Tuning a minibinder against a response regulator

The target is a response regulator from the Rhizobium/Agrobacterium group, possibly a single domain of it: MEKLRILLAEDEPLISIFFAELLVEMGYEVCAIEVTEDAAVEAATRLKPDLLIVDRHLKQGSGIVAVARILKEGPVSYIFMTGDRLVREEVPANAIILQKPFLDADVDQAIHAAMQAAGRPF

The starting design is a 67-residue minibinder: SARLFRIFMRGLAAFQDIEDDEEFAERFREFLEEQDLTDEEFDLLDEALEPERKRRRARRAARAAAQ

A model of the two together, with the target as the first chain:
Amino acid sequence: MEKLRILLAEDEPLISIFFAELLVEMGYEVCAIEVTEDAAVEAATRLKPDLLIVDRHLKQGSGIVAVARILKEGPVSYIFMTGDRLVREEVPANAIILQKPFLDADVDQAIHAAMQAAGRPF
Amino acid sequence: SARLFRIFMRGLAAFQDIEDDEEFAERFREFLEEQDLTDEEFDLLDEALEPERKRRRARRAARAAAQ
């Protein structure tokens, strides 16, 4: 059974590495870790991940804009991460949001919700 | 390292409401001392704390400017 392939866009190096290791422990594949809007779009186009987990703010750009650009090339499941409290108006009404700080159960619930909303078994 | 992510996130959750940045850092480091960490593991989490402190200060400054 193939693992769910996740593109992670997070601009903090240590946190992205630790989070990627958590995702691998949970049974997922992290196929890319990117730090900028453009890099995330380029990696998603090349790698065609099953799921995007993207911070709202990236080093050079916006995770919200990155996801919008990626969606122009086809449907993909996504989750936004944020440290800010009031991001609802900037994202689609039913977008799945991981509010930092979060733990294993929050991550698992967000992934299941994002994949089930797209109608994708995994 | 998934353990380190969990420890870091628990520390953030426990102390996120502390406004004073120096008190936040002190409480976070005390929390880290209570975890069964090697010296290297402690240093990695302590290193990760400084970017978080910078973000906390920036978020506070942005909220003050928006008011």
């Amino acid at each position: 059974m193939e693992k769910l392939r996740i593109l992670l866009a997070e601009d903090e190096p240590l946190i992205s590495i630790f989070f990627a290791e958590l995702l691998v422990e949970m049974g997922y594949e992290v196929c890319a870790i990117e730090v900028t809007e453009d890099a995330a779009v380029e990696a998603a186009t090349r790698l065609k991940p099953d799921l995007l987990i993207v911070d709202r703010h990236l080093k050079q750009g916006s995770g919200i804009v990155a996801v919008a650009r990626i969606l122009k090339e086809g449907p993909v499941s996504y989750i936004f991460m944020t440290g800010d409290r009031l991001v609802r108006e900037e994202v689609p009404a039913n977008a799945i949001i991981l509010q930092k700080p979060f733990l294993d159960a929050d991550v698992d619930q967000a992934i299941h919700a994002a994949m089930q909303a797209a109608g994708r078994p995994f | 390292s998934a353990r380190l992510f969990r420890i870091f996130m628990r520390g953030l959750a426990a102390f996120q409401d502390i406004e004073d940045d120096e008190e936040f850092a002190e409480r976070f480091r005390e929390f880290l001392e209570e975890q069964d960490l090697t010296d290297e593991e402690f240093d990695l989490l302590d290193e990760a704390l400084e970017p978080e402190r910078k973000r906390r200060r920036a978020r506070r400054a942005a909220r003050a400017a928006a008011q």

The site combines a hydrophobic helical face of the target (Leu14, Ile15, Phe18, Phe19, Leu22) with a loop running from Lys100 to Leu103. Acidic target residues flank it: Glu10, Asp11, Glu12 and Asp84 on one side, and Glu21, Glu25 and Asp104 on the other. The binder meets this surface with its first and third helices.

All structures and binding effects described here are computed, and none has been measured. Each design mutates the reference, meaning the best binder so far, and is compared with it. Mutated residues always belong to the binder.

1. Phe5→Val/Phe8→Tyr changes two aromatics in the first helix. Phe5 lies against target Phe18, Phe19, Leu22 and Phe102, and Phe8 against target Ile15. Predicted binding is reduced. Tyr8 keeps its contact, but Val5 no longer reaches Phe19 or Phe102. Valine may be too short for this hydrophobic patch, although the added hydroxyl at position 8 could also matter.

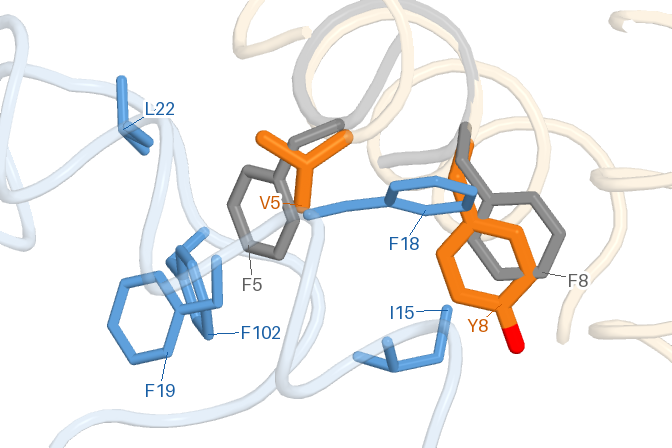
Phe5→Val/Phe8→Tyr beside target Ile15, Phe18, Phe19, Leu22 and Phe102, with old side chains gray, new ones orange and target residues blue. Dashes in these pictures mark polar contacts in a single prediction; the text goes by what most predictions agree on, which may be fewer bonds.

2. In Ala2→Lys/Leu44→Phe, the alanine rests on target Leu22 and Glu25, while the leucine, in the third helix, grazes target Leu14 and Phe18. The design scores far below the reference, and the prediction cannot place it reliably on the target. Both replacements are larger, so crowding at either position is plausible.

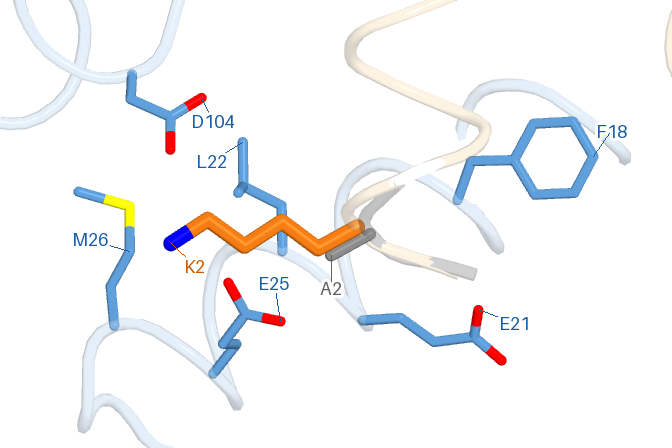
Ala2→Lys, laid onto the earlier design's pose, near target Glu21, Leu22 and Glu25.

3. Glu47→Gln removes the charge from a third-helix residue that leans on target Leu14. Predicted binding is essentially unchanged. Gln47 only brushes Leu14, suggesting that neither the charge nor close packing here contributes much in this design.

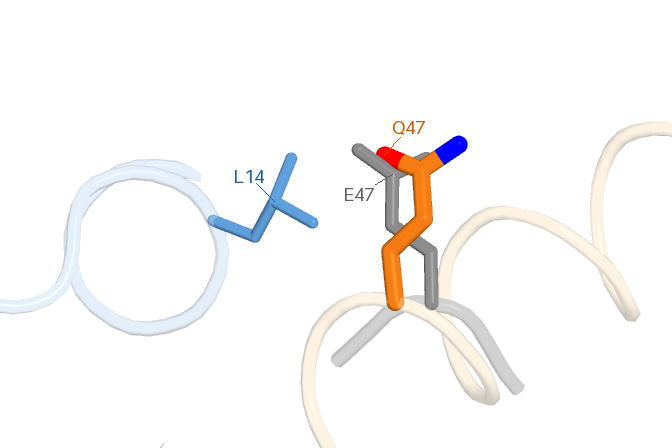
Glu47→Gln next to target Leu14.

4. Phe5→His/Arg55→Lys alters the ring in the hydrophobic patch and an arginine that forms a salt bridge with target Asp11. The design scores about level with the reference. His5 keeps the phenylalanine's partners, and Lys55 keeps the bridge, though it sits near the target's positive Lys100. Preserving a flat ring and a positive charge appears to be enough.

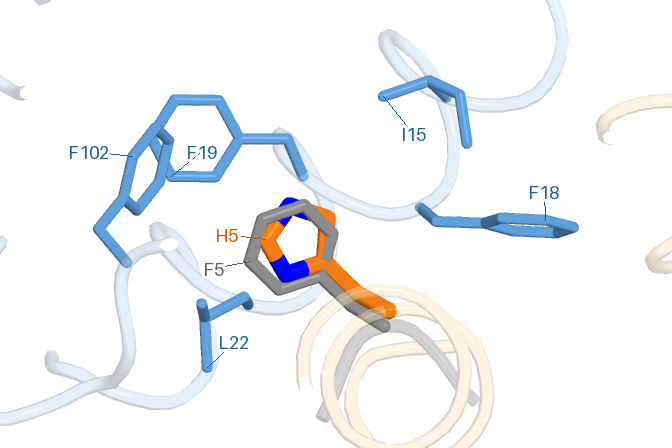
Phe5→His among target Ile15, Phe18, Phe19, Leu22 and Phe102.

5. Arg6→Tyr/Leu12→Phe replaces two first-helix residues: Arg6 pairs with target Glu25 and Asp104, and Leu12 touches target Pro101. The change is computed to be strongly unfavorable, leaving no dependable binding geometry. Tyrosine cannot form the arginine's salt bridges, which is a likely cost, but the bulkier Phe12 may share the blame.

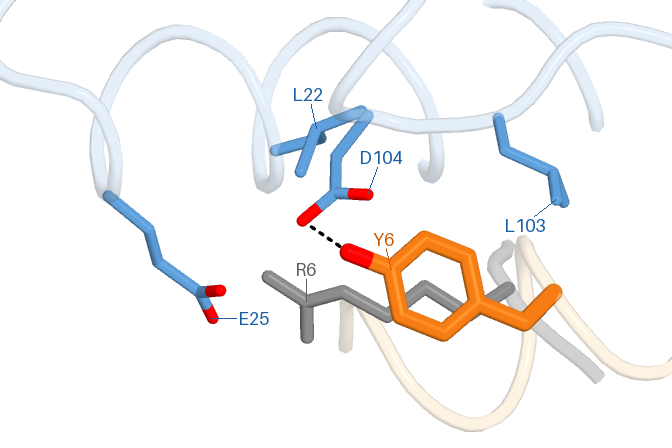
Arg6→Tyr near target Leu22, Glu25, Leu103 and Asp104.

6. Pro51→Ala changes a third-helix residue that sits against target Glu12. It comes out ahead in the prediction and becomes the reference. Ala51 touches the same glutamate, so its contact does not explain the gain. Proline lacks a backbone NH for helical hydrogen bonding, and alanine probably lets this stretch form a more regular helix.

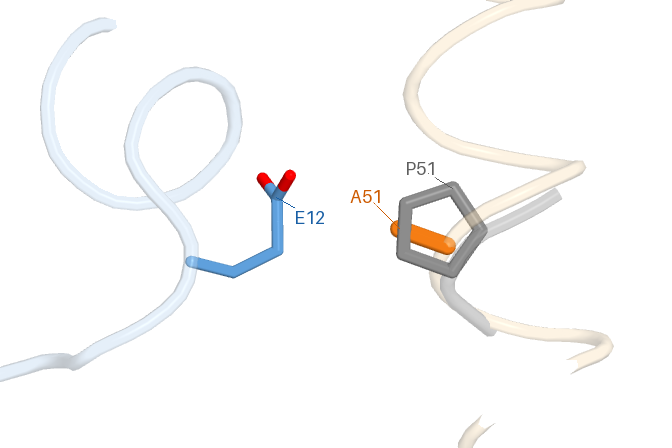
Pro51→Ala against target Glu12.

7. Arg55→Lys now appears alone. In the new reference, Arg55 bridges to target Glu10 and Asp11, touches Glu12 and lies near Lys100. Predicted binding stays about the same, and the mutation is not kept. Lys55 holds Asp11 but gives up Glu10 and Glu12, while binder Ala48 loses target Leu14. A positive charge by Asp11 may supply most of what this position offers.

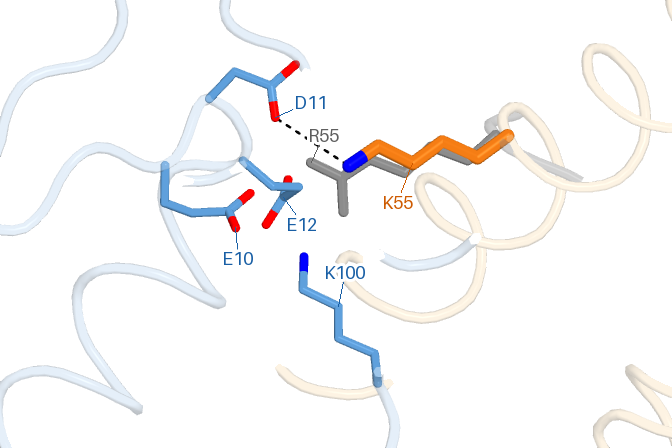
Arg55→Lys with target Glu10, Asp11, Glu12 and Lys100.

8. Ala13→Ser/Gln16→Arg mutates a residue late in the first helix and one in the following loop, both touching target Pro101. The design underperforms in silico. Ser13 retains the contact, whereas Arg16 only skims Pro101 and neighboring Lys100. An arginine beside that lysine may be repelled, and serine favors helices less than alanine; either could account for the decline.

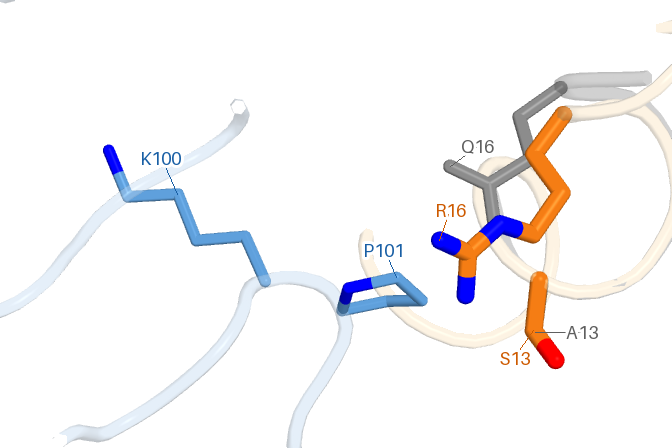
Ala13→Ser/Gln16→Arg beside target Lys100 and Pro101.

9. Leu44→Gln/Ala48→Val changes residues one helical turn apart, both resting on target Leu14. Predicted binding is improved, and both mutations enter the reference. Gln44 lies against Leu14 and Phe18, and Val48 against Leu14 and Ile15. Elsewhere, binder Phe5 gains target Ile15 and binder Met9 gains target Lys100, although binder Ala2 leaves target Glu25 and binder Glu47 nears the like-charged target Glu12. Fuller coverage of the hydrophobic face is a likely benefit, but neither mutation can be credited separately.

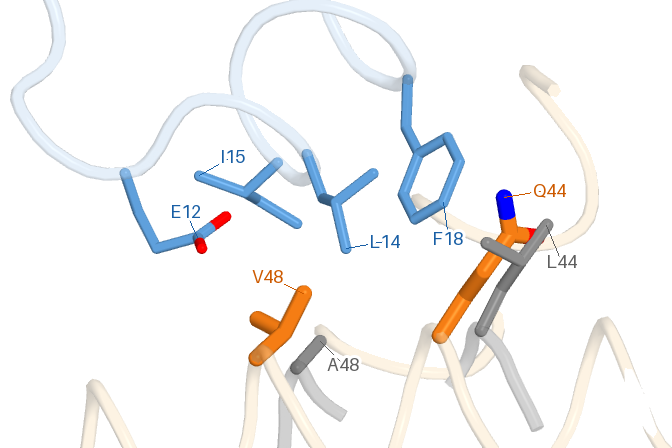
Leu44→Gln/Ala48→Val against target Glu12, Leu14, Ile15 and Phe18.

10. Arg59→Lys shortens a residue far along the third helix that lies against target Asp84. The prediction shows no appreciable change, so arginine stays. Lys59 forms a salt bridge with Asp84, but binder Arg55 loses its bridge to target Glu10 and binder Phe5 leaves target Ile15. The gains and losses may cancel.

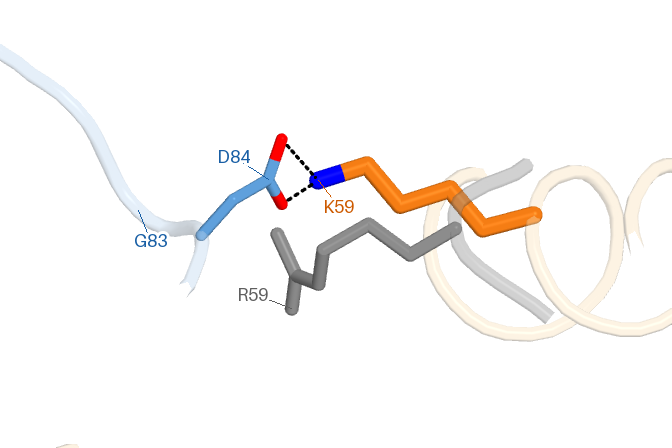
Arg59→Lys beside target Gly83 and Asp84.

11. Phe5→Leu/Glu47→Gln involves the ring that now spans target Ile15, Phe18, Phe19, Leu22 and Phe102, and the glutamate touching target Leu14 near Glu12. The design scores on a par with the reference and is not adopted. Leu5 misses only Phe102, and Gln47 removes the like-charge pairing, while binder Arg6, Met9 and Leu45 each shed a contact. Leucine seems to fill the patch adequately, though relief at position 47 could mask a cost.

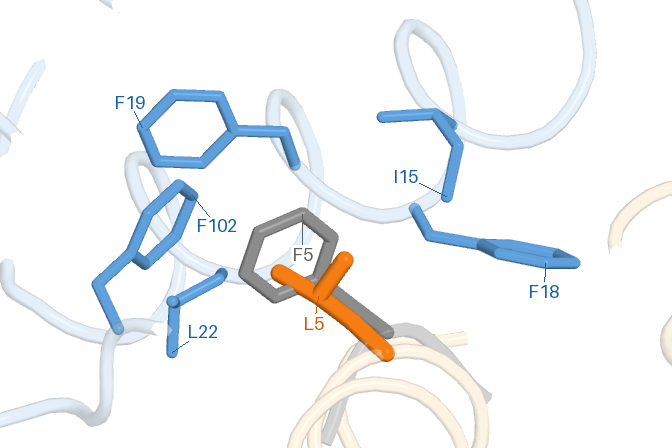
Phe5→Leu among target Ile15, Phe18, Phe19, Leu22 and Phe102.

12. In Met9→Arg/Val48→Ile, the methionine lies along target Lys100, Pro101 and Phe102, and the valine covers target Leu14 and Ile15. Predicted binding is sharply reduced, and no convincing complex emerges. Arginine would bring a positive charge to a largely nonpolar spot beside Lys100, while isoleucine might overfill the space at position 48. The two effects cannot be separated.

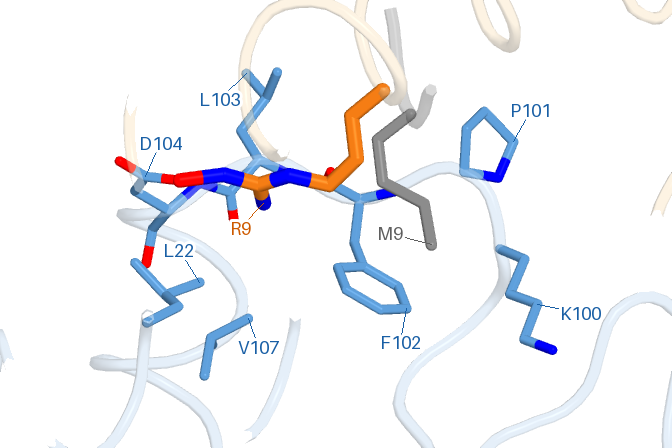
Met9→Arg near target Lys100, Pro101, Phe102 and Leu103.

13. Leu4→Phe/Arg10→Glu enlarges a residue touching target Phe18 and reverses the charge of one with no persistent target contact. The design comes out far behind in the prediction. Phe4 still meets Phe18 and Glu10 stays clear of the target, but binder Gln44 and Leu45 both lose Phe18, and binder Arg6 loses target Leu103. The larger ring may displace the third helix, and added negative charge may suit this acid-rimmed site poorly.

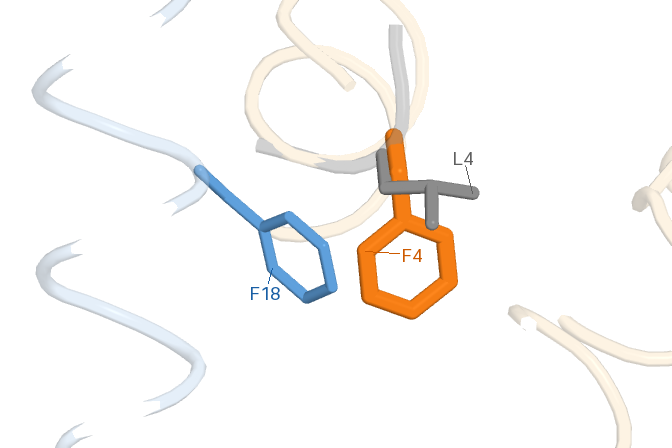
Leu4→Phe against target Phe18.

14. Phe5→Tyr adds a hydroxyl to the ring nestled among the target's Ile15, Phe18, Phe19, Leu22 and Phe102. This is computed to be highly unfavorable. Tyr5 keeps all those partners, while binder Arg6 loses target Leu103 and binder Met9 loses target Lys100. Since histidine was tolerated in an earlier pairing, polarity alone is an unlikely explanation. More probably, the hydroxyl extends the ring into a space too tight to house it or satisfy its hydrogen bonding.

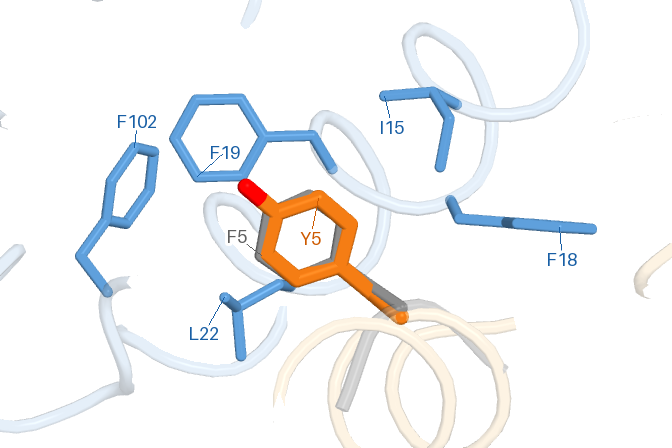
Phe5→Tyr among target Ile15, Phe18, Phe19, Leu22 and Phe102.

15. Gln16→His/Leu45→Ile changes the loop residue on target Pro101 and a third-helix leucine on target Phe18. The design scores below the reference. His16 makes only glancing contact with Pro101, Ile45 has no lasting hold on the target, and binder Gln44 slips off target Leu14. Weaker packing at both positions probably matters, with isoleucine's branching near the backbone perhaps reaching Phe18 less well.

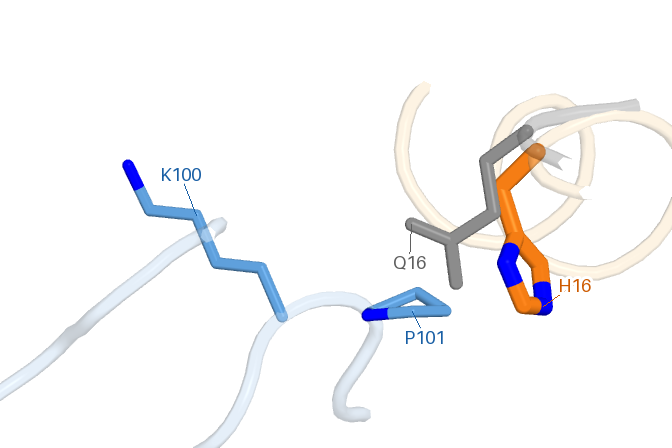
Gln16→His beside target Lys100 and Pro101.

16. Arg6→Met/Ala51→Tyr replaces the arginine that bridges target Glu25 and Asp104 and touches Leu103, along with the alanine on target Glu12. It underperforms in silico. Met6 contacts Leu103 and Asp104 but forms no salt bridges. Tyr51 gains a hydrogen bond to target Asp11, while binder Arg55 abandons target Glu10 and Asp11 for His57 and Asp84. The new interactions apparently fail to repay the lost charge pairs.

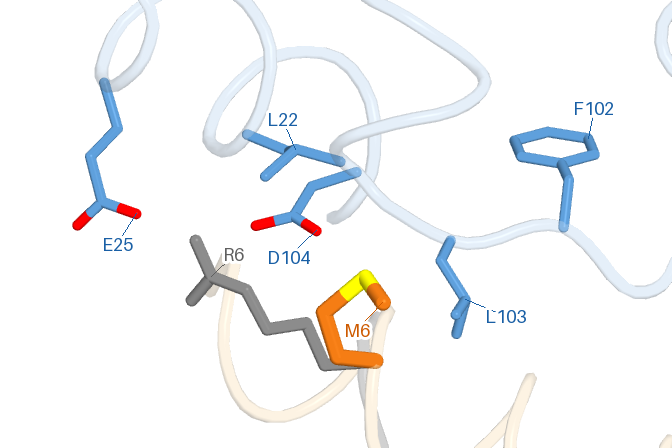
Arg6→Met near target Glu25, Leu103 and Asp104.

17. Gln44→Phe puts an aromatic ring where glutamine lies against target Leu14 and Phe18. The design scores far below the reference. Phe44 touches both residues, but binder Phe5 loses target Ile15 and binder Met9 loses target Lys100. A rigid ring may disturb how the binder seats itself, however well hydrophobic neighbors would seem to suit it. Phe44 could therefore also have contributed to the outcome of design 2.

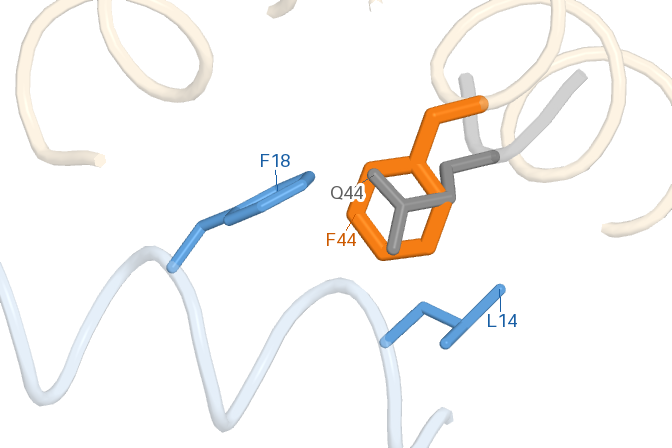
Gln44→Phe against target Leu14 and Phe18.

18. Glu47→Leu makes a hydrophobic residue of the glutamate that touches target Leu14 and lies near target Glu12. Predicted binding is roughly unchanged, so the reference stands. Leu47 keeps the Leu14 contact without the like-charge pairing, suggesting that this position is permissive and gains little from extra hydrophobicity.

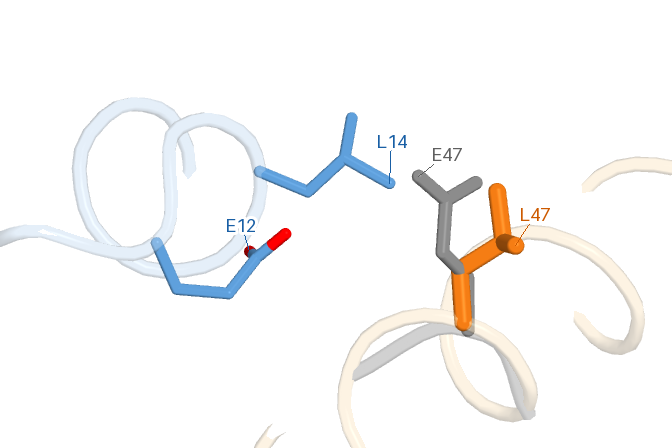
Glu47→Leu beside target Glu12 and Leu14.

19. Glu47→Gln/Arg55→Lys combines changes to the glutamate near target Glu12 and Leu14 and to the arginine bridging target Glu10 and Asp11. The design outperforms the reference in silico, and both mutations are kept. Gln47 stays on Leu14 without repelling Glu12, and Lys55 holds both salt bridges, still close to target Lys100. Each mutation was about neutral alone in an earlier reference, so the gain may depend on their combination or on the repacked third helix. The contacts do not settle which.

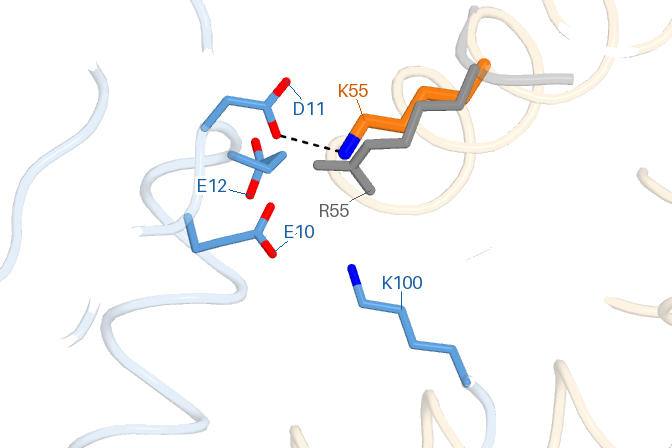
Arg55→Lys with target Glu10, Asp11, Glu12 and Lys100.

Design 19 is the best overall, carrying Leu44→Gln/Glu47→Gln/Ala48→Val/Pro51→Ala/Arg55→Lys, all in the third helix. Its predicted binding is greatly improved over the start, and its interface is modelled with confidence: SARLFRIFMRGLAAFQDIEDDEEFAERFREFLEEQDLTDEEFDQLDQVLEAERKKRRARRAARAAAQ

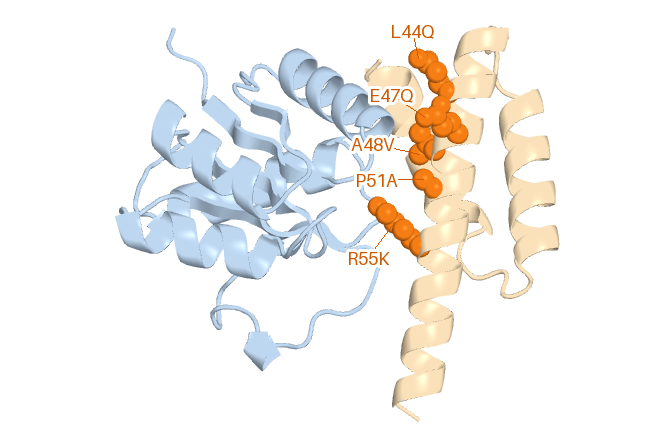
The final complex, with the target pale blue, the binder pale orange and side chains that differ from the start as orange spheres.

The predictions favor a binder that covers the target's hydrophobic face closely without crowding it. Binder position 5 is central, and phenylalanine suits it. Leucine and histidine are tolerated in paired changes, whereas tyrosine is strongly disfavored and valine is suspect. Binder Leu4, Phe8 and Leu45 add packing on target Phe18 and Ile15, while binder Met9, Leu12, Ala13 and Gln16 surround target Pro101. Designs that put arginine by that loop fare worse in the predictions, though always with a second mutation.

Along the binder's third helix, the predictions favor Gln44 together with Val48 over target Leu14, Ile15 and Phe18, and alanine in place of proline at 51. Phenylalanine at 44 is one to avoid. At the acidic edges, the preferred designs keep positive side chains: binder Arg6 for target Glu25 and Asp104, position 55 for target Glu10 and Asp11, and either arginine or lysine at 59 for target Asp84. Binder position 47 accepts several side chains, with neutral glutamine alongside Lys55 giving the best predicted result.